# Design review: a minibinder against a Lacticaseibacillus methyltransferase

The target was a SAM-dependent methyltransferase from Lacticaseibacillus, possibly a single domain of the full protein.

Target sequence: MPDIYPKMHPDQPESLPTNTGDRQPLWQALAKQAPNLNGKRVLAIHSGDGWFCRYAINHGAVAVLGIDADAQAISDARATASSDRLRYRIMPDSRLDLLTGPYDLIIGTFDLAHDDLHQITHVLAKLLRHNGQMLAAVTTPLAKPQVDQEPQLNTLFTTNLAIDTVYQITDARLSVQEQIHLVFSSRAHRHD

Its binding site was a largely hydrophobic surface made of strands, helices and loops, and the binder was a helical protein of 64 residues.

Starting binder: MSKEEITRNTLLVILSIQISFGMDQKETLELVERLAEMVENGASKKELMKFLKEVQEIYEEYAS

In silico complex, binder last:
Amino acid sequence: MPDIYPKMHPDQPESLPTNTGDRQPLWQALAKQAPNLNGKRVLAIHSGDGWFCRYAINHGAVAVLGIDADAQAISDARATASSDRLRYRIMPDSRLDLLTGPYDLIIGTFDLAHDDLHQITHVLAKLLRHNGQMLAAVTTPLAKPQVDQEPQLNTLFTTNLAIDTVYQITDARLSVQEQIHLVFSSRAHRHD
Amino acid sequence: MSKEEITRNTLLVILSIQISFGMDQKETLELVERLAEMVENGASKKELMKFLKEVQEIYEEYAS
């Protein structure tokens, strides 16, 4: 039975724009793999126009910070929506060490040709709470689409982050030369 | 194992070496580009398996 005050979260936005023409297919594919966002503090890296950040608020995240080095992208994201729970910062990857945590989820898109995954994941792992999750999509030079679902691989391939799952994501809105080949999630290291 | 499965596993091992052990980004890209070229040129399963084994040996060297 509810108490005399309905359990409401009036300071959470009920609906932010999610159907605008500024949706990004890569982030939509990532959102399908995201954990339950209700009650979560979320850090989005390379957040672009903020589509996922708005999606996360709409799905119950209590705090979202979007990070991108592209000032115009951040300006557009802010113009579309911002609030006490939805913030953006212009920040190059070299300055990610200035962020403070903890976060329940760190999520981002990366391009192997331009991003040093070891350096980036090392900095971001420090911002995760205990048992926090990182979810990343990595674009690689493998240009041909692959439609088979990938089997899950266990943690034998990493020592800093446990790779729990790997998906190959194919979406008709992605270019023929651009595919998400890996989406992995990782937790604070604890094995054996 | 299909060519697609071999390719996917090879890419995952390459990325795992970089993420876990800090393999140089230029070297990482060179391995991925070699894999991409093999796939684009229609490499056989045997050729793809040979490359997967080469990458697994690199992983083992880093992990040791």

At the start, binder helix 1 lay against target residues including Leu112, Leu142, Phe157 and Val166, while helix 2 met the target loops around Leu112 and Pro141. All structures and binding effects described here were predicted by computation, and none was measured.

## 1. Glu4 to Arg, Leu29 to Phe and Ala36 to Gly

Binder Glu4, in helix 1, only grazed target Gln146. In helix 2, Leu29 rested on target Leu112 and Ala113, and Ala36 on target Leu142. Together the mutations were predicted to compromise affinity, and the starting design remained the current lead.

The mutant could not be placed reliably, so no contacts explained the loss. Crowding by phenylalanine, a helix loosened by glycine and the charge reversal were all possible causes.

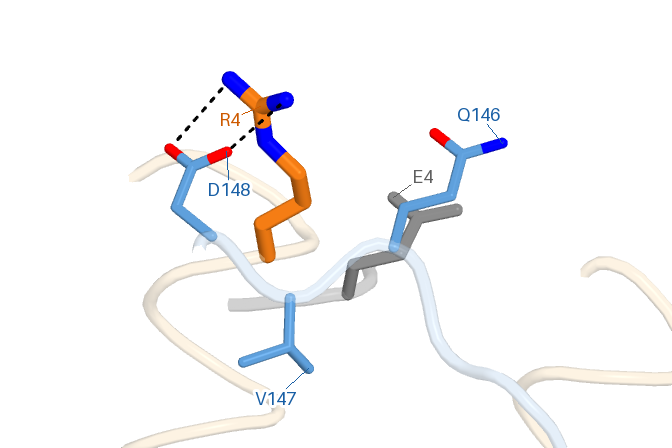
Binder Glu4 to Arg, with the old side chain in gray, the new one in orange, and target Gln146, Val147 and Asp148 in blue. Throughout, dashed lines are the polar contacts of just the one model drawn; some don't hold up in repeat predictions, and the text doesn't count them.

## 2. Gln18 to Ile

Binder Gln18, in helix 1, made a backbone hydrogen bond to target His118. With isoleucine there, the modelled complex appeared about as stable as the current lead, and the mutation was not kept.

Ile18 retained the bond and added contact with target Leu112, but binder Leu15 and Leu29 lost their hold on that residue. Packing seemed to have been merely redistributed.

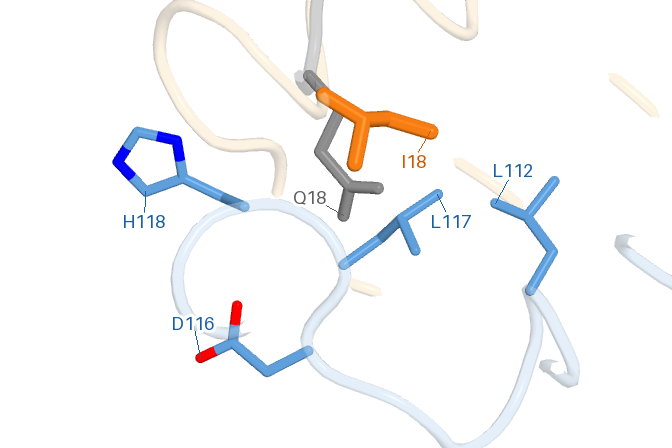
Binder Gln18 to Ile beside target Leu112, Leu117 and His118.

## 3. Arg8 to His

Binder Arg8, in helix 1, had only marginal contact with target Pro151 and Gln168. A shorter, ring-shaped side chain, histidine, was predicted to leave binding much as it was, so arginine stayed.

His8 settled against target Pro151, apparently too small a gain to matter.

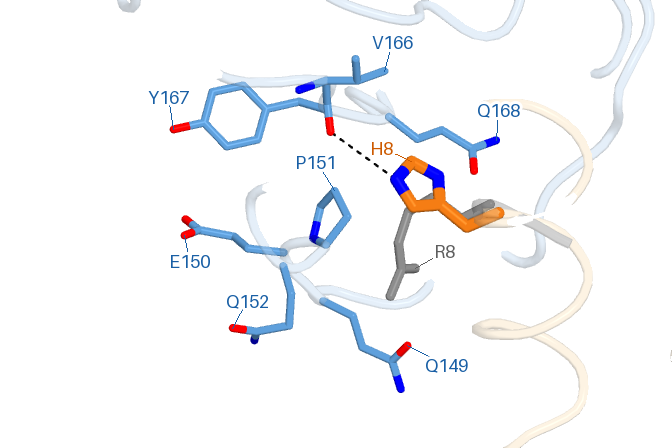
Binder Arg8 to His near target Pro151, Val166 and Gln168.

## 4. Gln18 to Trp, Ile19 to Leu and Ala36 to Ile

Binder Gln18 and Ile19 both made backbone hydrogen bonds to target His118. Ile19 also touched target Leu117, and Ala36 met target Leu142. The prediction was that this combination weakened binding greatly, and it was discarded.

No dependable bound structure emerged. Tryptophan or the isoleucine replacing alanine may have been too bulky, but the effects could not be separated.

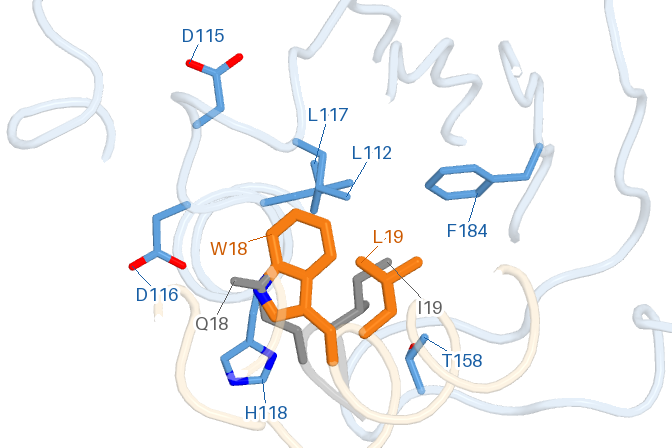
Binder Gln18 to Trp and Ile19 to Leu near target Leu112, Leu117 and His118.

## 5. Gln18 to Met

Binder Gln18, with its backbone bond to target His118, was exchanged for flexible, nonpolar methionine. In the model this appeared inconsequential for binding, and the current lead stood.

Met18 lay against target Leu112, Leu117 and His118. Meanwhile, binder Ile19 gave up target Leu117 and its bond to His118, touching target Ile163 instead. The gains and losses may have cancelled.

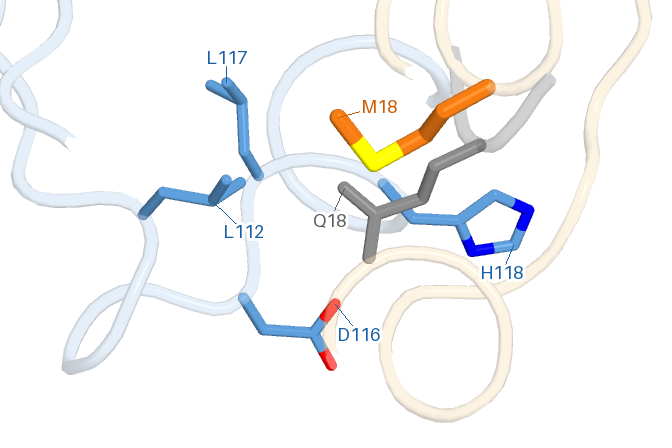
Binder Gln18 to Met beside target Leu112, Leu117 and His118.

## 6. Arg8 to Tyr, Leu12 to Ile and Gln18 to Phe

Along binder helix 1, Arg8 skimmed target Pro151 and Gln168, Leu12 touched target Val166, and Gln18 bonded to target His118. These mutations boosted predicted affinity by a large margin, and the mutant became the current lead.

The binder shifted on the site. Tyr8 contacted target Pro145, Pro151 and Gln168; Ile12 sat among target Leu153, Val166 and Leu182; and Phe18 covered target Leu112, Leu117 and His118. Binder Leu15 reached target Phe184, and binder Met23 and Gln25 gained hydrogen bonds to the target's Leu117–His118 stretch, which binder Ile19 released.

Broader hydrophobic packing along the helix probably helped, although no single mutation could be credited.

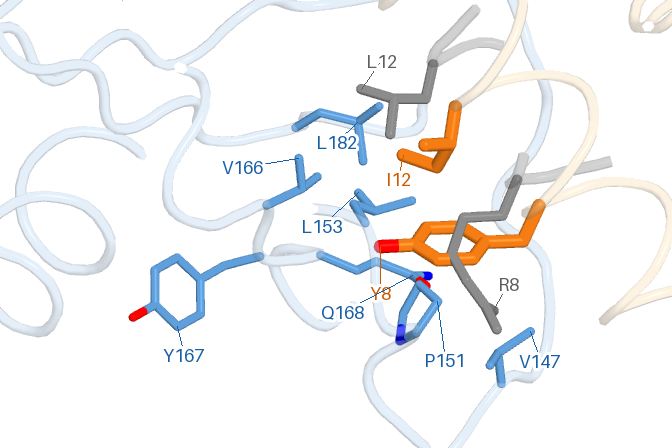
Binder Arg8 to Tyr and Leu12 to Ile among target Pro151, Leu153, Val166, Gln168 and Leu182.

## 7. Ile19 to Phe

Binder Ile19 now only brushed target Ile163. Carrying Ile19 to Phe, the complex was computed to be more stable than the current lead, and the mutation was carried forward.

Phe19 reached target Val138, Tyr167 and Phe184. Binder Tyr8 traded target Gln168 for Leu153, and binder Phe18 lost target Leu112. The longer aromatic side chain likely filled hydrophobic space that isoleucine had left open.

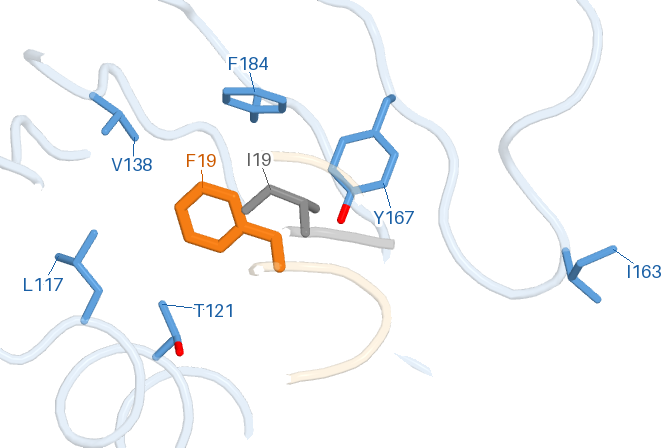
Binder Ile19 to Phe among target Val138, Ile163, Tyr167 and Phe184.

## 8. Gly22 to His, Met23 to Phe and Val32 to Leu

In the binder loop after helix 1, Gly22 grazed target His118 and Met23 made a backbone hydrogen bond to it. Val32, in helix 2, rested on target Pro141. Enlarging all three was predicted to weaken binding severely, and none of the mutations was kept.

The mutant's placement was uncertain. The loop may have needed glycine's backbone freedom, though either of the other mutations could have contributed.

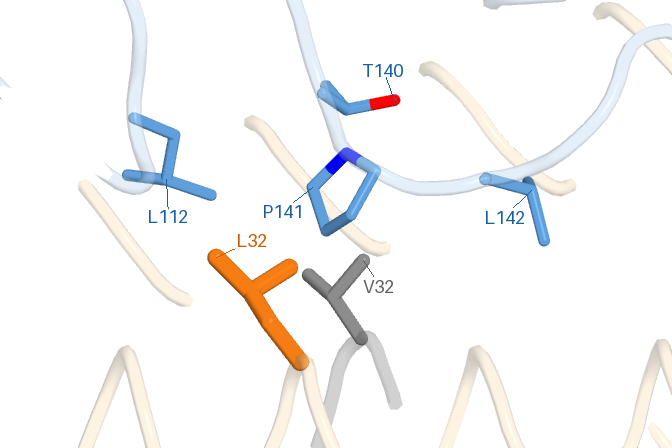
Binder Val32 to Leu, overlaid on the earlier design's pose, near target Leu112, Pro141 and Leu142.

## 9. Gln25 to Tyr

Binder Gln25, in helix 2, hydrogen-bonded to the backbone of target Leu112, Asp115 and Leu117, and also leaned on Leu117. Tyrosine here was expected to strengthen binding, and this mutant became the current lead.

Tyr25 kept the bonds to target Leu112 and Asp115 while lying against Leu112, Leu117 and His118. The binder shifted again: Tyr8 gained a hydrogen bond to target Gln168 and Leu11 met target Leu142, while Phe18 left target Leu117 and His118 and Phe19 left target Phe184. Tyrosine plausibly suited this loop by offering both a hydroxyl for its backbone and a ring for its side chains.

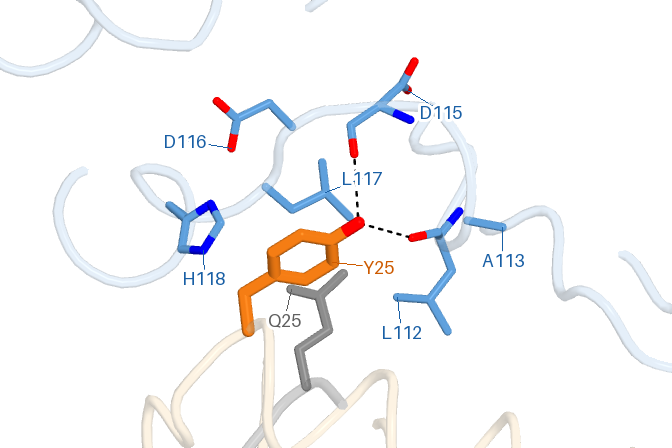
Binder Gln25 to Tyr beside target Leu112, Asp115, Leu117 and His118.

## 10. Glu4 to Phe

Binder Glu4, near the start of helix 1, now lay against target Pro145. Phenylalanine appeared highly detrimental to modelled binding, so glutamate stayed.

Without a reliable complex, the cause remained unclear. Glutamate often stabilizes the amino end of a helix, and that support may have been lost.

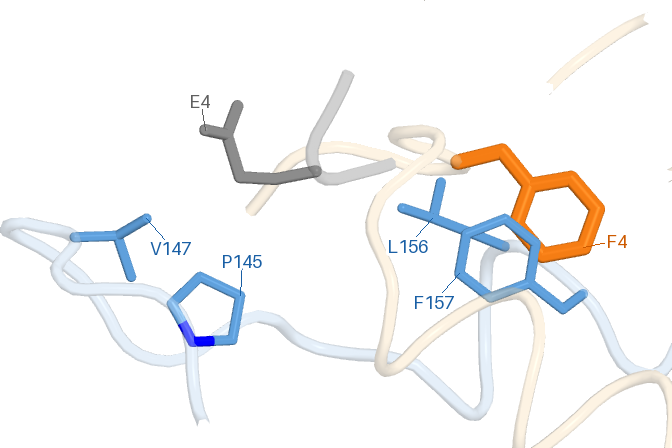
Binder Glu4 to Phe, overlaid on the earlier design's pose, near target Pro145, Val147 and Phe157.

## 11. Ser20 to Tyr

Binder Ser20, late in helix 1, lightly contacted target Ala162, Ile163 and Ser186. The mutation sharply compromised predicted affinity and was dropped.

No bound arrangement was convincing. Serine's light contacts may have reflected a tight space with no room for a ring.

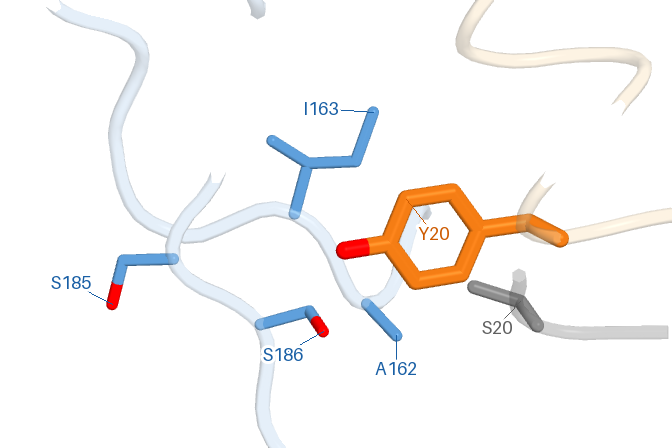
Binder Ser20 to Tyr near target Ala162, Ile163 and Ser186.

## 12. Asn9 to Met

Binder Asn9, in helix 1, touched target Phe157. Carrying methionine, the predicted complex appeared about as stable as the current lead, which was retained.

Met9 kept target Phe157 and added Leu156, but the extra nonpolar contact seemingly contributed little.

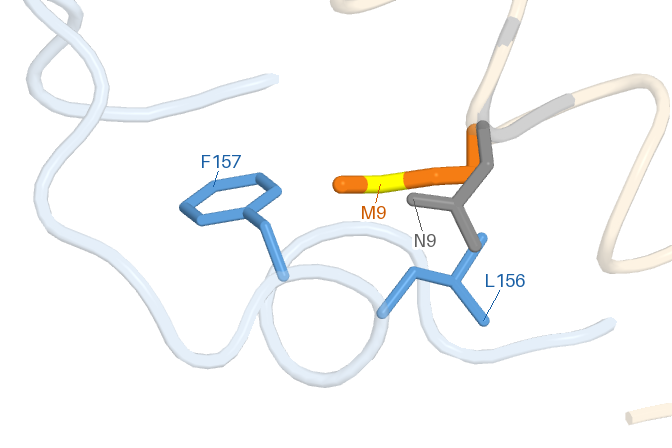
Binder Asn9 to Met beside target Leu156 and Phe157.

## 13. Gly22 to Thr

Binder Gly22 now sat just within reach of target Thr121. A branched residue in this loop, threonine, was computed to weaken binding greatly, and glycine stayed.

Thr22 made a backbone hydrogen bond to target His118, and the binder moved. Its Tyr8 exchanged target Pro145 for Leu182 and its Phe18 regained target Leu117, but Ile12 lost target Phe184 and Leu15 lost target Leu112. As with the mutant containing His22, replacing glycine may have distorted the turn between the helices.

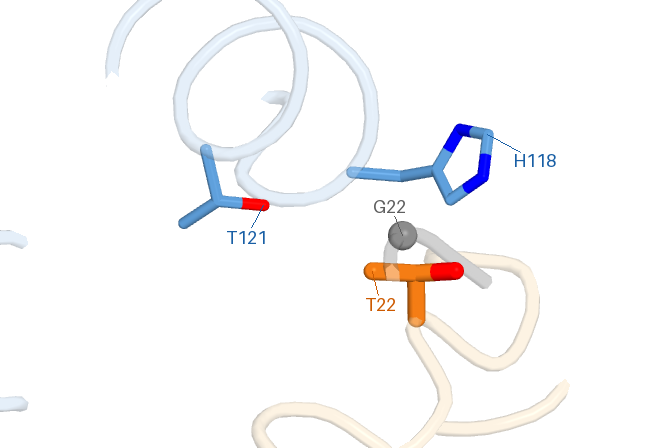
Binder Gly22 to Thr near target His118 and Thr121.

## 14. Ser16 to Asn, Phe18 to Ala and Tyr25 to Trp

In binder helix 1, Ser16 touched target Ile163, and Phe18 covered target Ile120 and Thr121. Tyr25 was packed and hydrogen-bonded against the target's Leu112 loop. The prediction was for much weaker binding, and the mutant was set aside.

Asn16 contacted target Leu161 through Ile163 and bonded to the Ile163 backbone, while binder Ser20 bonded to target Ser186. However, Ala18 scarcely reached target Thr121, Trp25 kept tyrosine's packing without its hydrogen bonds, and binder Leu11, Ile12 and Phe21 lost contacts. These losses together probably outweighed the gains.

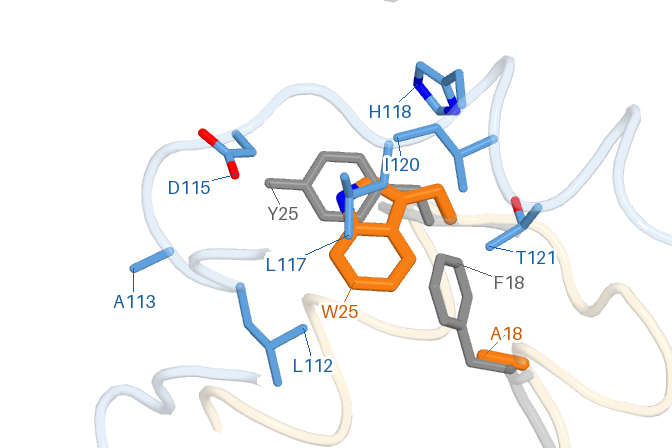
Binder Phe18 to Ala and Tyr25 to Trp near target Leu112, Asp115, Ile120 and Thr121.

## 15. Leu11 to Tyr, Leu29 to Ile and Leu35 to Ala

Binder Leu11, in helix 1, nestled among target Thr140, Leu142, Ile180 and Leu182. In helix 2, Leu29 met target Leu112 and Leu35 met target Leu142. The combination appeared strongly detrimental to predicted binding and was not adopted.

The mutant had no trustworthy placement. Tyrosine may have overfilled a leucine-sized space, or alanine may have removed useful packing, but no mutation was tested alone.

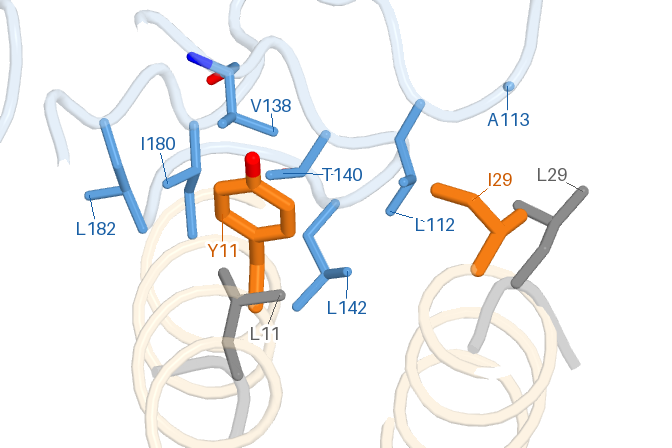
Binder Leu11 to Tyr and Leu29 to Ile, overlaid on the earlier design's pose, near target Leu112, Leu142, Ile180 and Leu182.

## The final design and what the target favored

The best design was mutant 9, predicted to bind far better than the start, with a confidently modelled interface. It carried Arg8 to Tyr, Leu12 to Ile, Gln18 to Phe, Ile19 to Phe and Gln25 to Tyr.

Final binder: MSKEEITYNTLIVILSIFFSFGMDYKETLELVERLAEMVENGASKKELMKFLKEVQEIYEEYAS

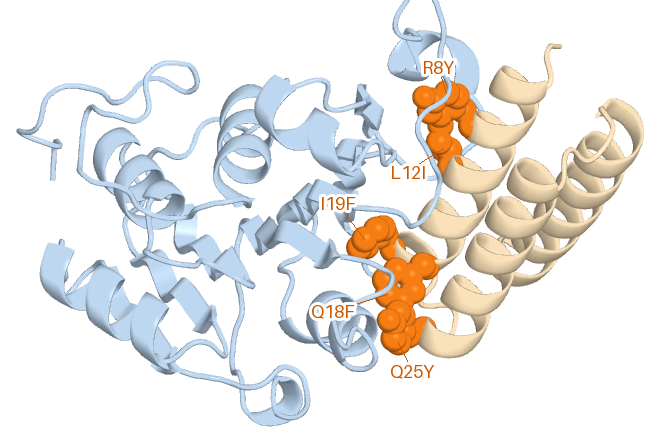
The final complex, with the target in pale blue, the binder in pale orange and side chains that differ from the start as orange spheres.

The predictions favored a broad hydrophobic face on binder helix 1. Aliphatic Leu11, Ile12 and Leu15 covered the target surface around Leu182 and Phe184, flanked by aromatic Tyr8 at target Pro151 and Gln168 and Phe18 at target Ile120 and Thr121. The mutations at binder positions 8, 12 and 18 were supported only as a set.

Single mutations supported an aromatic ring at binder position 19, which ended among target Phe110, Met134, Ala136 and Val138, and tyrosine at position 25, which combined packing with hydrogen bonds to the target backbone. Nonpolar Leu29, Val32, Leu35 and Ala36 on binder helix 2 completed the interface over target Leu112, Pro141 and Leu142.

Extra contact alone, as with methionine at binder position 9 or 18, brought no clear predicted gain. The predictions favored keeping the binder's Gly22 in the loop, a small residue at position 20 and glutamate at position 4, and avoiding bulky aromatic side chains at those last two positions.